Scientist: How does a small helical protein grip a site made largely of loops, where acidic side chains lie among exposed aromatic rings? That is the problem posed by this DUF4265 domain-containing protein from Flavobacteriales.

The target sequence is: MNKADTLKKYIETESFEELSALNSQLIFWVDWREEDDAIVEYCEKCINTGTLNAEMGYSGDELLLTIKYKDQVFTEKVMDRDPTLIFLNRVLQPDYEIRFCKGSDGSDTLAFLPLSKAEWLELENIHGKEKLDDLFEVINQDTQMFSKEWDFE

The starting minibinder is: SRRERRNKRLANFMKYAAMEALKVAEKEGKSEDKVEFVKSLGRNVQAYQRYGGPDEFLEFLAEELKEFLEEEVEEYGDEQLIRFLERLKEIEEE

Modelled complex:
Amino acid sequence: MNKADTLKKYIETESFEELSALNSQLIFWVDWREEDDAIVEYCEKCINTGTLNAEMGYSGDELLLTIKYKDQVFTEKVMDRDPTLIFLNRVLQPDYEIRFCKGSDGSDTLAFLPLSKAEWLELENIHGKEKLDDLFEVINQDTQMFSKEWDFE
Amino acid sequence: SRRERRNKRLANFMKYAAMEALKVAEKEGKSEDKVEFVKSLGRNVQAYQRYGGPDEFLEFLAEELKEFLEEEVEEYGDEQLIRFLERLKEIEEE
Repeated sequence: MNKADTLKKYIETESFEELSALNSQLIFWVDWREEDDAIVEYCEKCINTGTLNAEMGYSGDELLLTIKYKDQVFTEKVMDRDPTLIFLNRVLQPDYEIRFCKGSDGSDTLAFLPLSKAEWLELENIHGKEKLDDLFEVINQDTQMFSKEWDFE
Repeated sequence: SRRERRNKRLANFMKYAAMEALKVAEKEGKSEDKVEFVKSLGRNVQAYQRYGGPDEFLEFLAEELKEFLEEEVEEYGDEQLIRFLERLKEIEEE
């Protein structure tokens, strides 16, 4: 069963139960307990490139995340969760794009869907771009995921 | 540092727990004083998440949230609040 077939029921029903039932080799979940290199590992289990890995280490007082992808090495300071997801998504361009599964919004464990650009285009052709944008938020420099502020007024 | 990163992630968890506690407090018609207390707690947690702060302040916020959750769990037995309370206690023991 290809990824589009697997995602169809969630996309059509929009139910959290269907989102949470998706295979960990398709989407990955991040909570408060994971270290940032584990996020990269979970992503690799989904896209299975054979070349994506990460490690963390200190340089002086700074904790750095180093992501290796194909024959390239990228390093950034570990700050919060959102910068790490933005960084990983940037490393994977243009091959893959990670989107935030908005159905997980409002919980302490958030879901992310990494697909190739061809796979995203296929889903958009099947379900429509507006529907996908409602369910899967594009991750860019301004995207708020874990850092999203809630209205306590 | 590892402690600072943990504290920011803890604050993020507490933000979600406070929002759920607020939803329950409003649904059950809690007094204005209790609702405002939870709102203030949530705002302080978000400020900590954004700006950081002393460990003692985060510990104070965690204790206040824990006490509120314990009262709500005793009264309603809400399963999601029970999970948040258990997770909060786990974090405090780390």

Colleague: It has to cover the rings while giving the charges and exposed backbone suitable partners. Here, binder helices 1 and 2 meet the target's C-terminal tail, and helices 1 and 4 meet the loops around target W32 and D108. All structures and binding outcomes here are computed, not measured.

Scientist: Each trial changes the incumbent, the best binder so far. What does Q46F in helix 2 do?

Colleague: Predicted binding is greatly reduced. The glutamine lies against target E149, W150 and F152 and hydrogen-bonds to the W150 backbone. Phenylalanine cannot make that bond and may be too bulky, but the variant has no reliable pose to confirm either explanation.

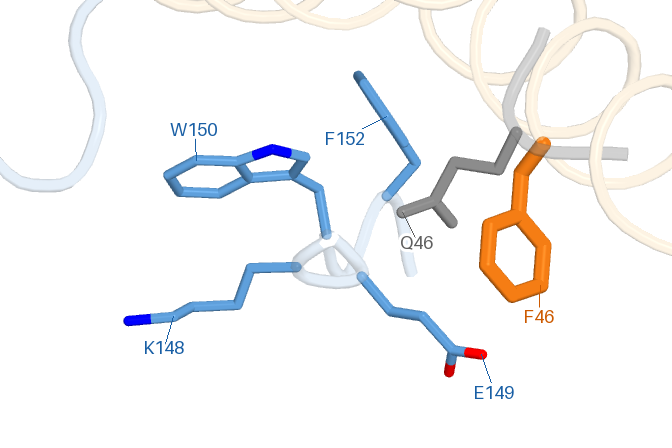
Q46F beside target E149, W150 and F152, with the old side chain gray, the new one orange and target residues blue. Dashes in these pictures mark polar contacts in a single prediction; the text goes by what most predictions agree on, which may be fewer bonds.

Scientist: And Y16H, in helix 1?

Colleague: Predicted binding is essentially unchanged. Tyrosine touches target G106, S107, D108 and W150, while the smaller histidine keeps only G106 and W150. Elsewhere, binder R87 gains a salt bridge to target D31. The full tyrosine ring seems dispensable.

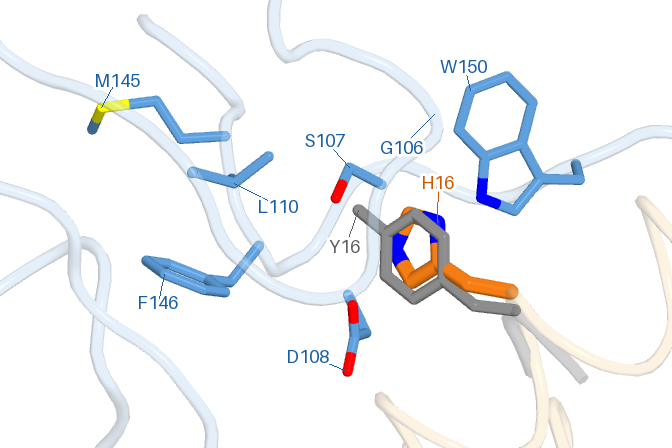
Y16H with target G106, S107, D108 and W150.

Scientist: What about R5K/R43I, in helices 1 and 2?

Colleague: The pair ranks far worse, with no dependable docking arrangement. Binder R5 ordinarily pairs with target E35 and rests on L63 and V78, while binder R43 hydrogen-bonds to the backbone of target F152. Lysine keeps the charge with less reach, and isoleucine cannot donate a side-chain hydrogen bond, but their effects cannot be separated.

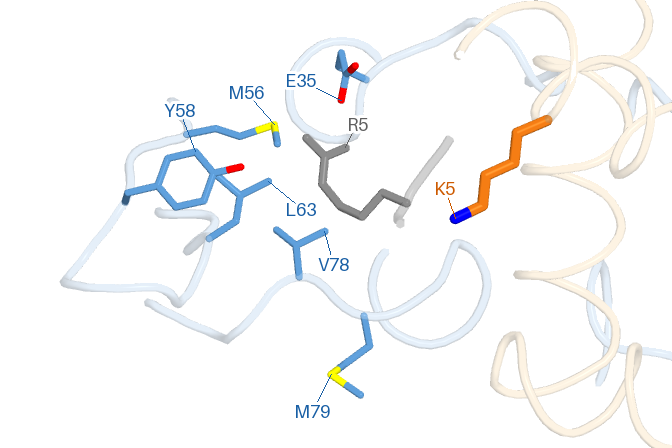
R5K near target E35, L63 and V78, with the variant laid onto the earlier design's pose.

Scientist: How does Q46N fare?

Colleague: It is expected to reduce affinity, and the binder's placement becomes uncertain. Asparagine keeps the amide but is a carbon shorter, so it may struggle to reach the target's W150 backbone while staying against the neighbouring side chains.

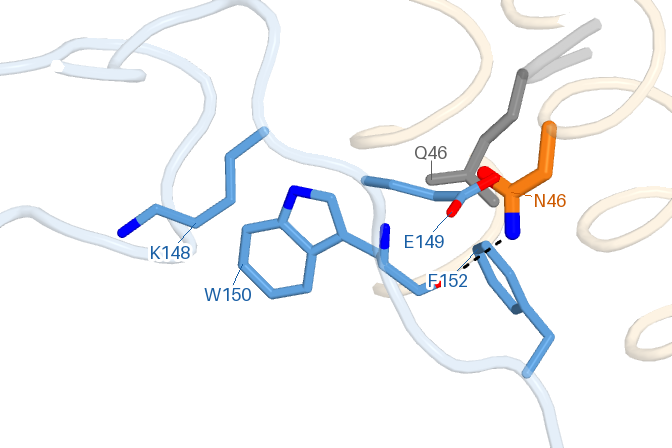
Q46N beside target E149, W150 and F152.

Scientist: Suppose R2V in helix 1 comes with Q46L.

Colleague: The modelled interface deteriorates sharply, leaving no trustworthy pose. Valine cannot replace the salt bridge from binder R2 to target E35, and leucine, though close to glutamine in size, has no amide for the target's W150 backbone. Either loss could be responsible.

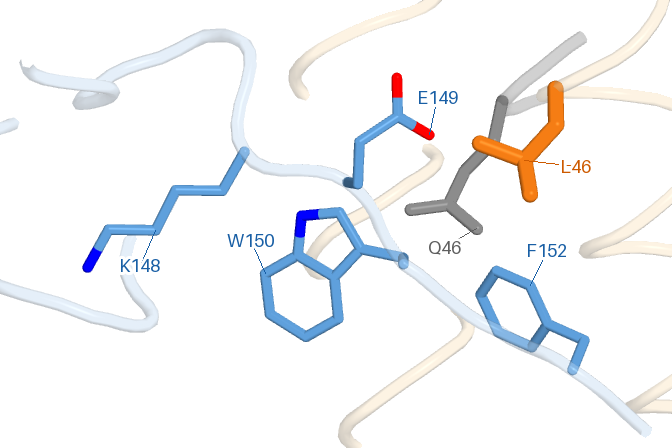
Q46L with target E149, W150 and F152.

Scientist: What happens with K39F, in helix 2?

Colleague: It is predicted to be very harmful. The lysine lies along target F152 and E153 and hydrogen-bonds to the E153 backbone. No convincing complex emerges with phenylalanine, which suggests that a ring is a poor substitute for a flexible cation at the acidic end of the tail.

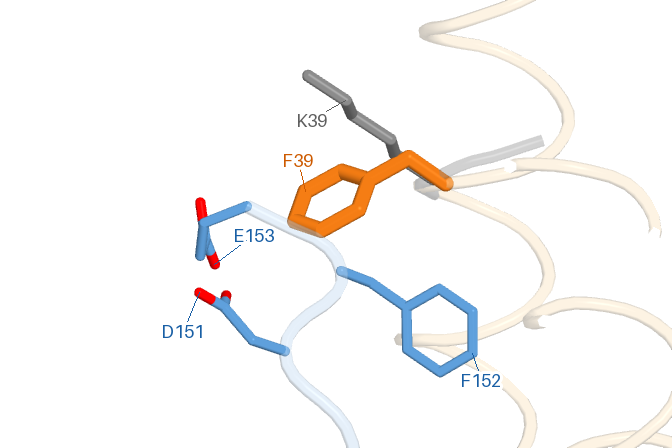
K39F near target F152 and E153, with the variant laid onto the earlier design's pose.

Scientist: And K39N?

Colleague: That ranks far worse, again without a settled pose. Asparagine is polar, but short and neutral. Taken with phenylalanine, it suggests that reaching target E153 calls for lysine's length, its charge or both.

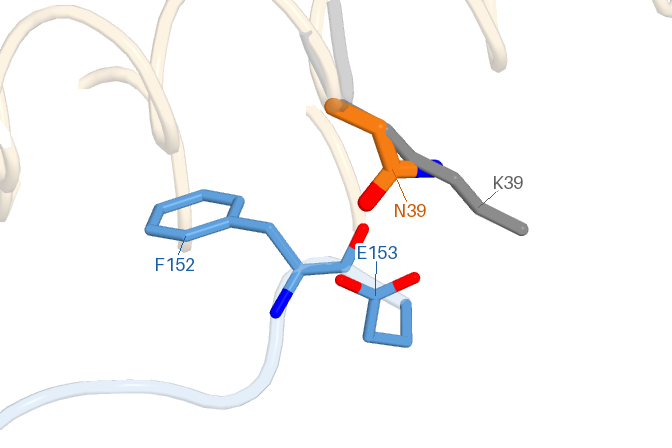
K39N near target F152 and E153, with the variant superposed on the earlier design's pose.

Scientist: What does R43E do?

Colleague: The charge reversal is predicted to be harmless, with no real gain. Glutamate gives up the hydrogen bond to the target's F152 backbone but still lies against that residue, despite the like charge of target E153 nearby. That casts some suspicion on R5K in the earlier pair, although isoleucine at 43 could be harmful in its own way.

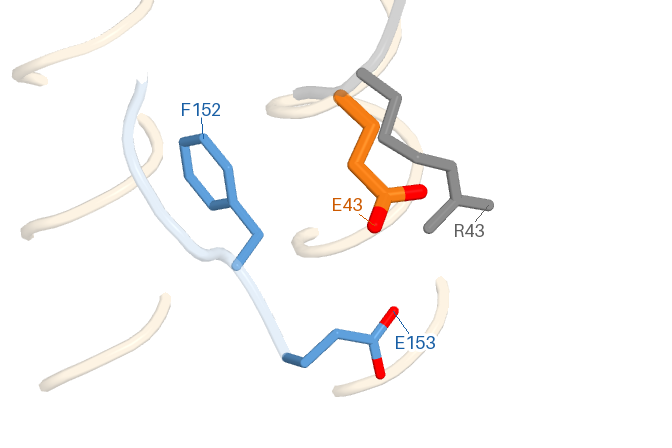
R43E beside target F152 and E153.

Scientist: How about R50W, in helix 2?

Colleague: The ranking stays about level. The salt bridge to target E149 becomes simple packing against it. Meanwhile, in helix 4, binder R83 and F84 engage target D108 and binder R87 pairs with target D31, which may offset the loss. The starting design is still the incumbent.

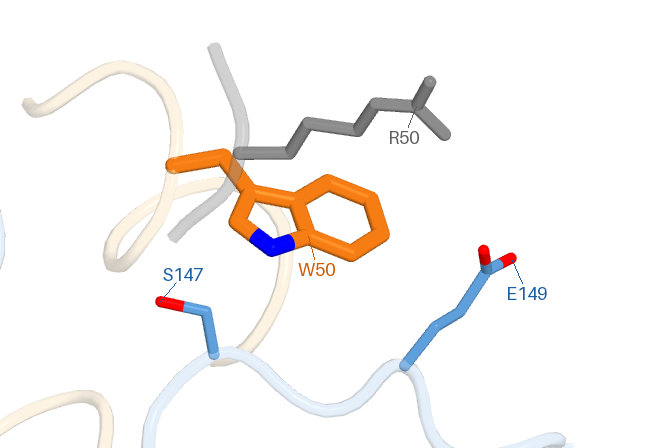
R50W with target S147 and E149.

Scientist: What comes of N12E/E20Q, both in helix 1?

Colleague: Predicted binding is greatly improved, and both changes are carried forward. Binder residue 12 moves from target F146 to W32 and S147, and residue 20, previously without a steady partner, now touches target G106. Binder Y16 and Q80 gain hydrogen bonds to the G106 backbone, while binder R9 and K15 lose theirs to target W32 and F146. Removing a negative charge at 20 may ease the approach to the acidic loop around target D108, but neither change is tested alone.

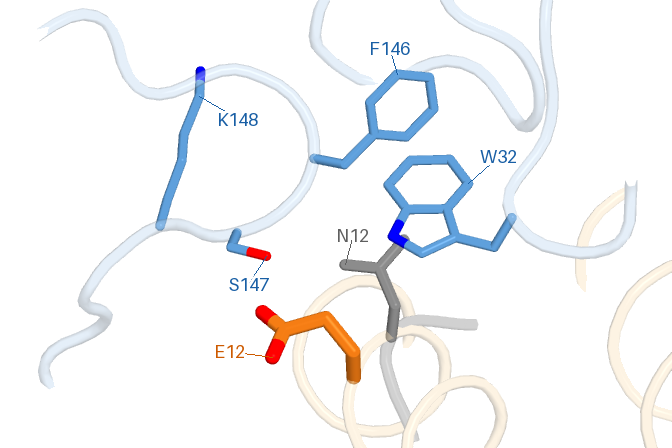
N12E among target W32, F146, S147 and K148.

Scientist: And F60Y, in helix 3?

Colleague: Predicted binding is about the same. Neither ring has a lasting contact with the target, so the added hydroxyl presumably finds nothing there to bind.

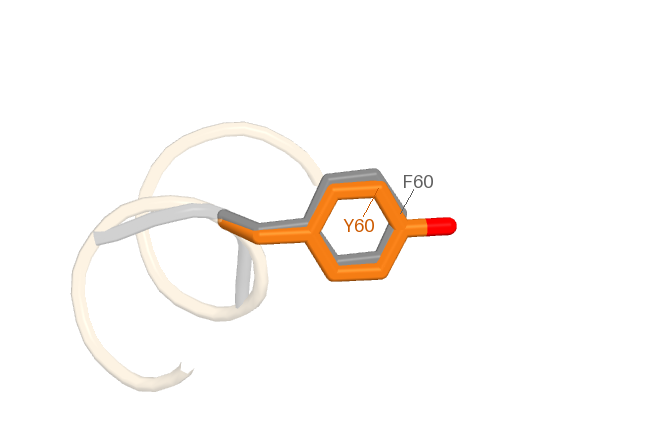
F60Y, with no target residue close enough to be drawn.

Scientist: What about F13L/K23V, in helix 1?

Colleague: Together they are expected to reduce affinity considerably. Binder F13 rests on target W32, whereas leucine only grazes D108. Binder residue 23 loses its faint contact with target W150, and binder E12 leaves W32 and S147. New contacts from binder R2, R5 and R9 suggest that the helix shifts. Lost aromatic packing is a plausible cause, though K23V may contribute.

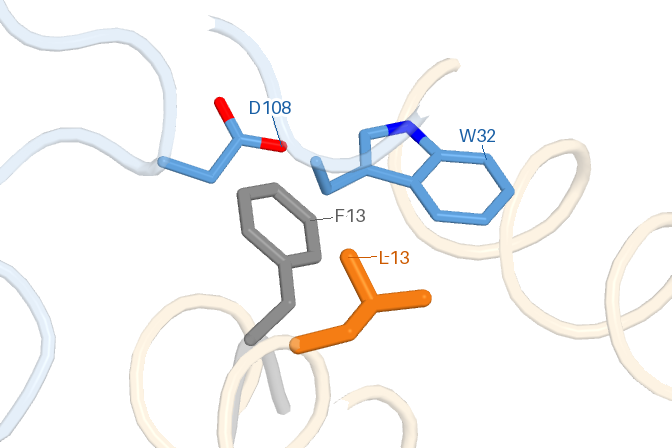
F13L with target W32 and D108.

Scientist: How does R87H in helix 4 compare?

Colleague: It ranks worse. The arginine forms salt bridges with target D31 and D108, despite lying near target R33. Histidine touches these residues and hydrogen-bonds to R33, but is shorter and mostly neutral. The lost charge pairing probably outweighs the new bond.

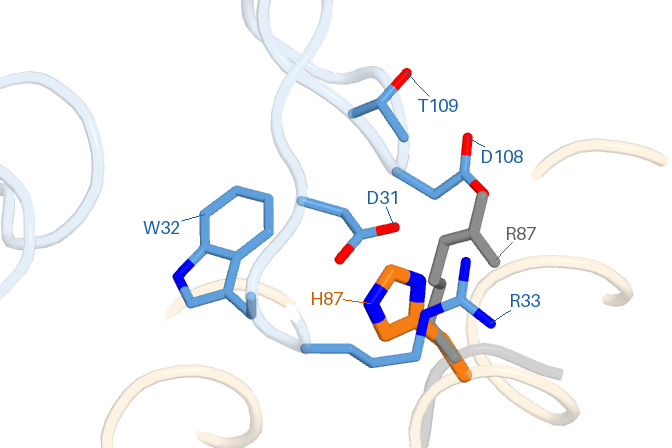
R87H among target D31, R33 and D108.

Scientist: And R83I, a turn away?

Colleague: The modelled interface deteriorates. Both side chains lie against target D108, but isoleucine offers a carboxylate no electrostatic help. Binder R87 also loses its salt bridge to target D31. Some polar contacts appear elsewhere, yet this acidic patch seems to prefer positive neighbours.

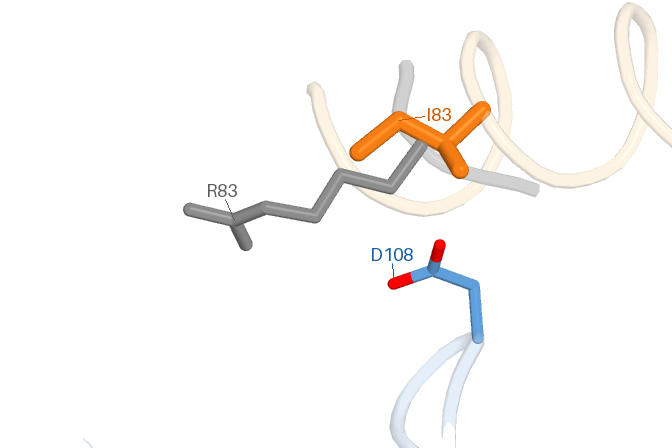
R83I beside target D108.

Scientist: What does E94Y do, in the loop at the binder's end?

Colleague: It is predicted to be harmful. Both residues touch target R33, and a distant salt bridge between binder K8 and target D80 disappears. Glutamate's charge may suit the arginine better, but the contacts give no clear explanation.

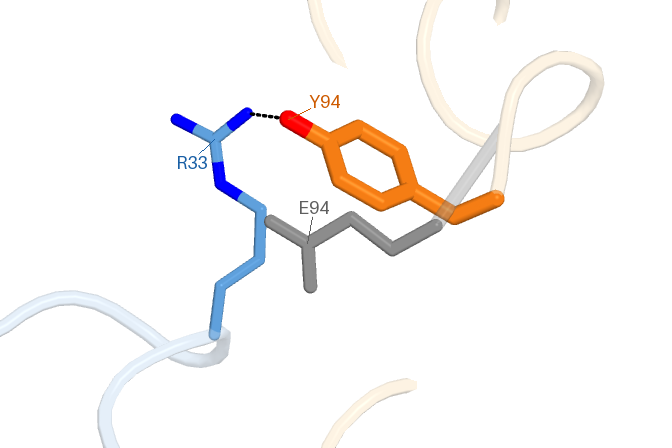
E94Y near target R33, with the old binder laid onto the new pose.

Scientist: What about Y16R?

Colleague: It is expected to enhance affinity, and it joins N12E/E20Q in the incumbent. Tyrosine touches target W32 and W150 and hydrogen-bonds to the backbone of G106 and S107. Arginine instead bonds to the backbone of S107 and D108 and lies against L110. Binder R6 and R9 gain contacts with target W32, while binder E12 and Q20 give up some packing. A long, positive hydrogen-bond donor plausibly suits this acidic loop better than a ring does.

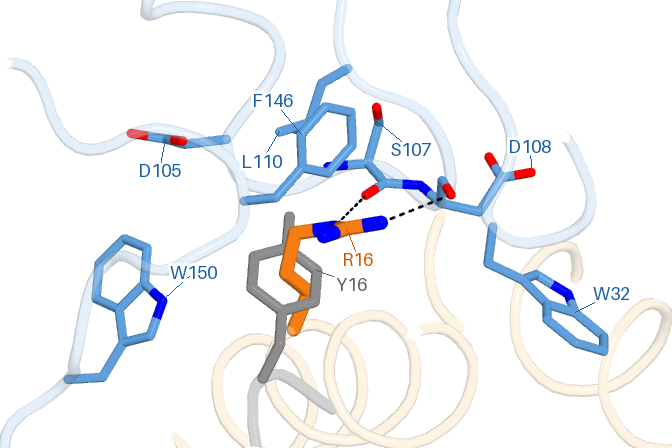
Y16R with target W32, S107, D108, L110 and W150.

Scientist: And R16Q/Q46N?

Colleague: Predicted binding is sharply reduced. Glutamine at 16 touches target G106 and hydrogen-bonds to W150, abandoning the S107 and D108 backbone. Asparagine at 46 does reach the target's W150 backbone here, but loses contact with E149, so its earlier weakness may involve packing more than that bond. Since Q46N ranks worse alone in the starting design, R16Q cannot take all the blame.

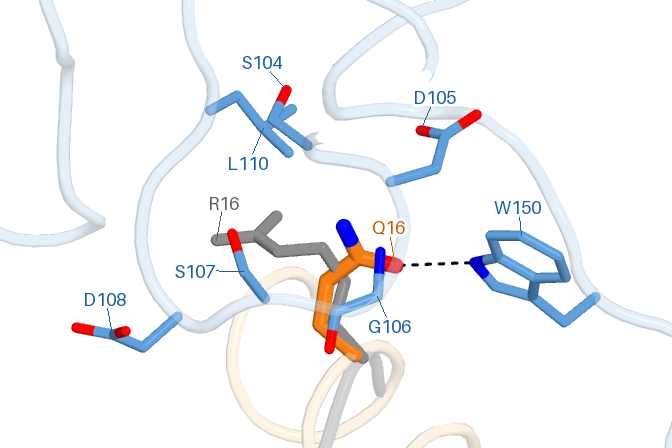
R16Q with target G106, S107, D108 and W150.

Scientist: How does M19V in helix 1 fare?

Colleague: Predicted binding is effectively unchanged, so methionine stays. Valine still touches target W150 and F152, although binder A18 loses contact with F152. A smaller nonpolar side chain appears sufficient against these rings.

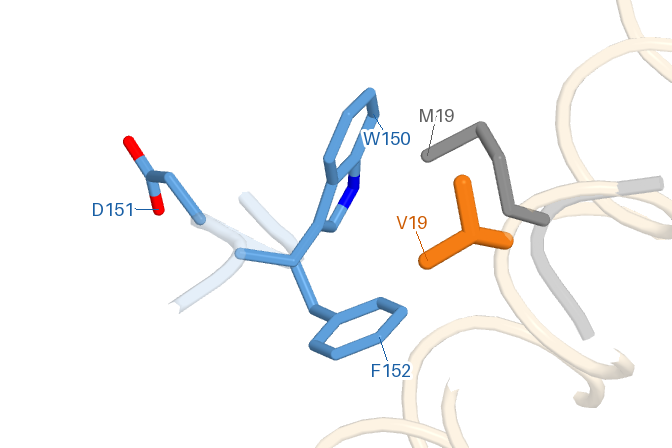
M19V beside target W150 and F152.

Scientist: Which design is best overall?

Colleague: The one carrying N12E/E20Q/Y16R. It ranks far better than the start and has a confidently predicted interface, in which binder E12 forms a salt bridge with target R81.

Its sequence is: SRRERRNKRLAEFMKRAAMQALKVAEKEGKSEDKVEFVKSLGRNVQAYQRYGGPDEFLEFLAEELKEFLEEEVEEYGDEQLIRFLERLKEIEEE

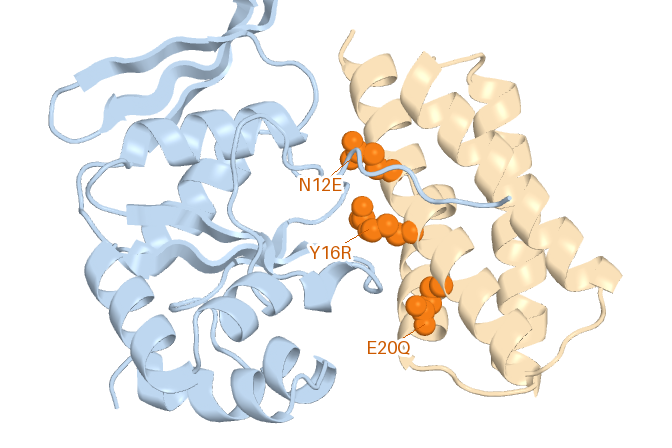
The whole final complex, with the target pale blue, the binder pale orange and side chains that differ from the start as orange spheres.

Scientist: So what does this target want from a binder?

Colleague: The predictions favor nonpolar cover for its rings, with long polar side chains reaching its backbone and acids. Along the target's tail, keep binder Q46 for W150 and binder K39 for E153, and avoid shortening either or making it aromatic. Binder K15 also bonds to the tail's backbone, though it is untested, and position 19 accepts methionine or valine.

At the target's D108 loop, they favor arginine at binder positions 16, 83 and 87, with 87 also bridging to target D31. Avoid isoleucine at 83 and histidine at 87. Keep binder E12 and Q20 together, and prefer glutamate to tyrosine at 94. Binder F13 on target W32 and binder R5 on target E35 look worth preserving, though that evidence comes only from paired changes. Positions 43, 50 and 60 tolerate the single changes tried, so a salt bridge or hydrogen bond in a model is not necessarily essential to predicted binding.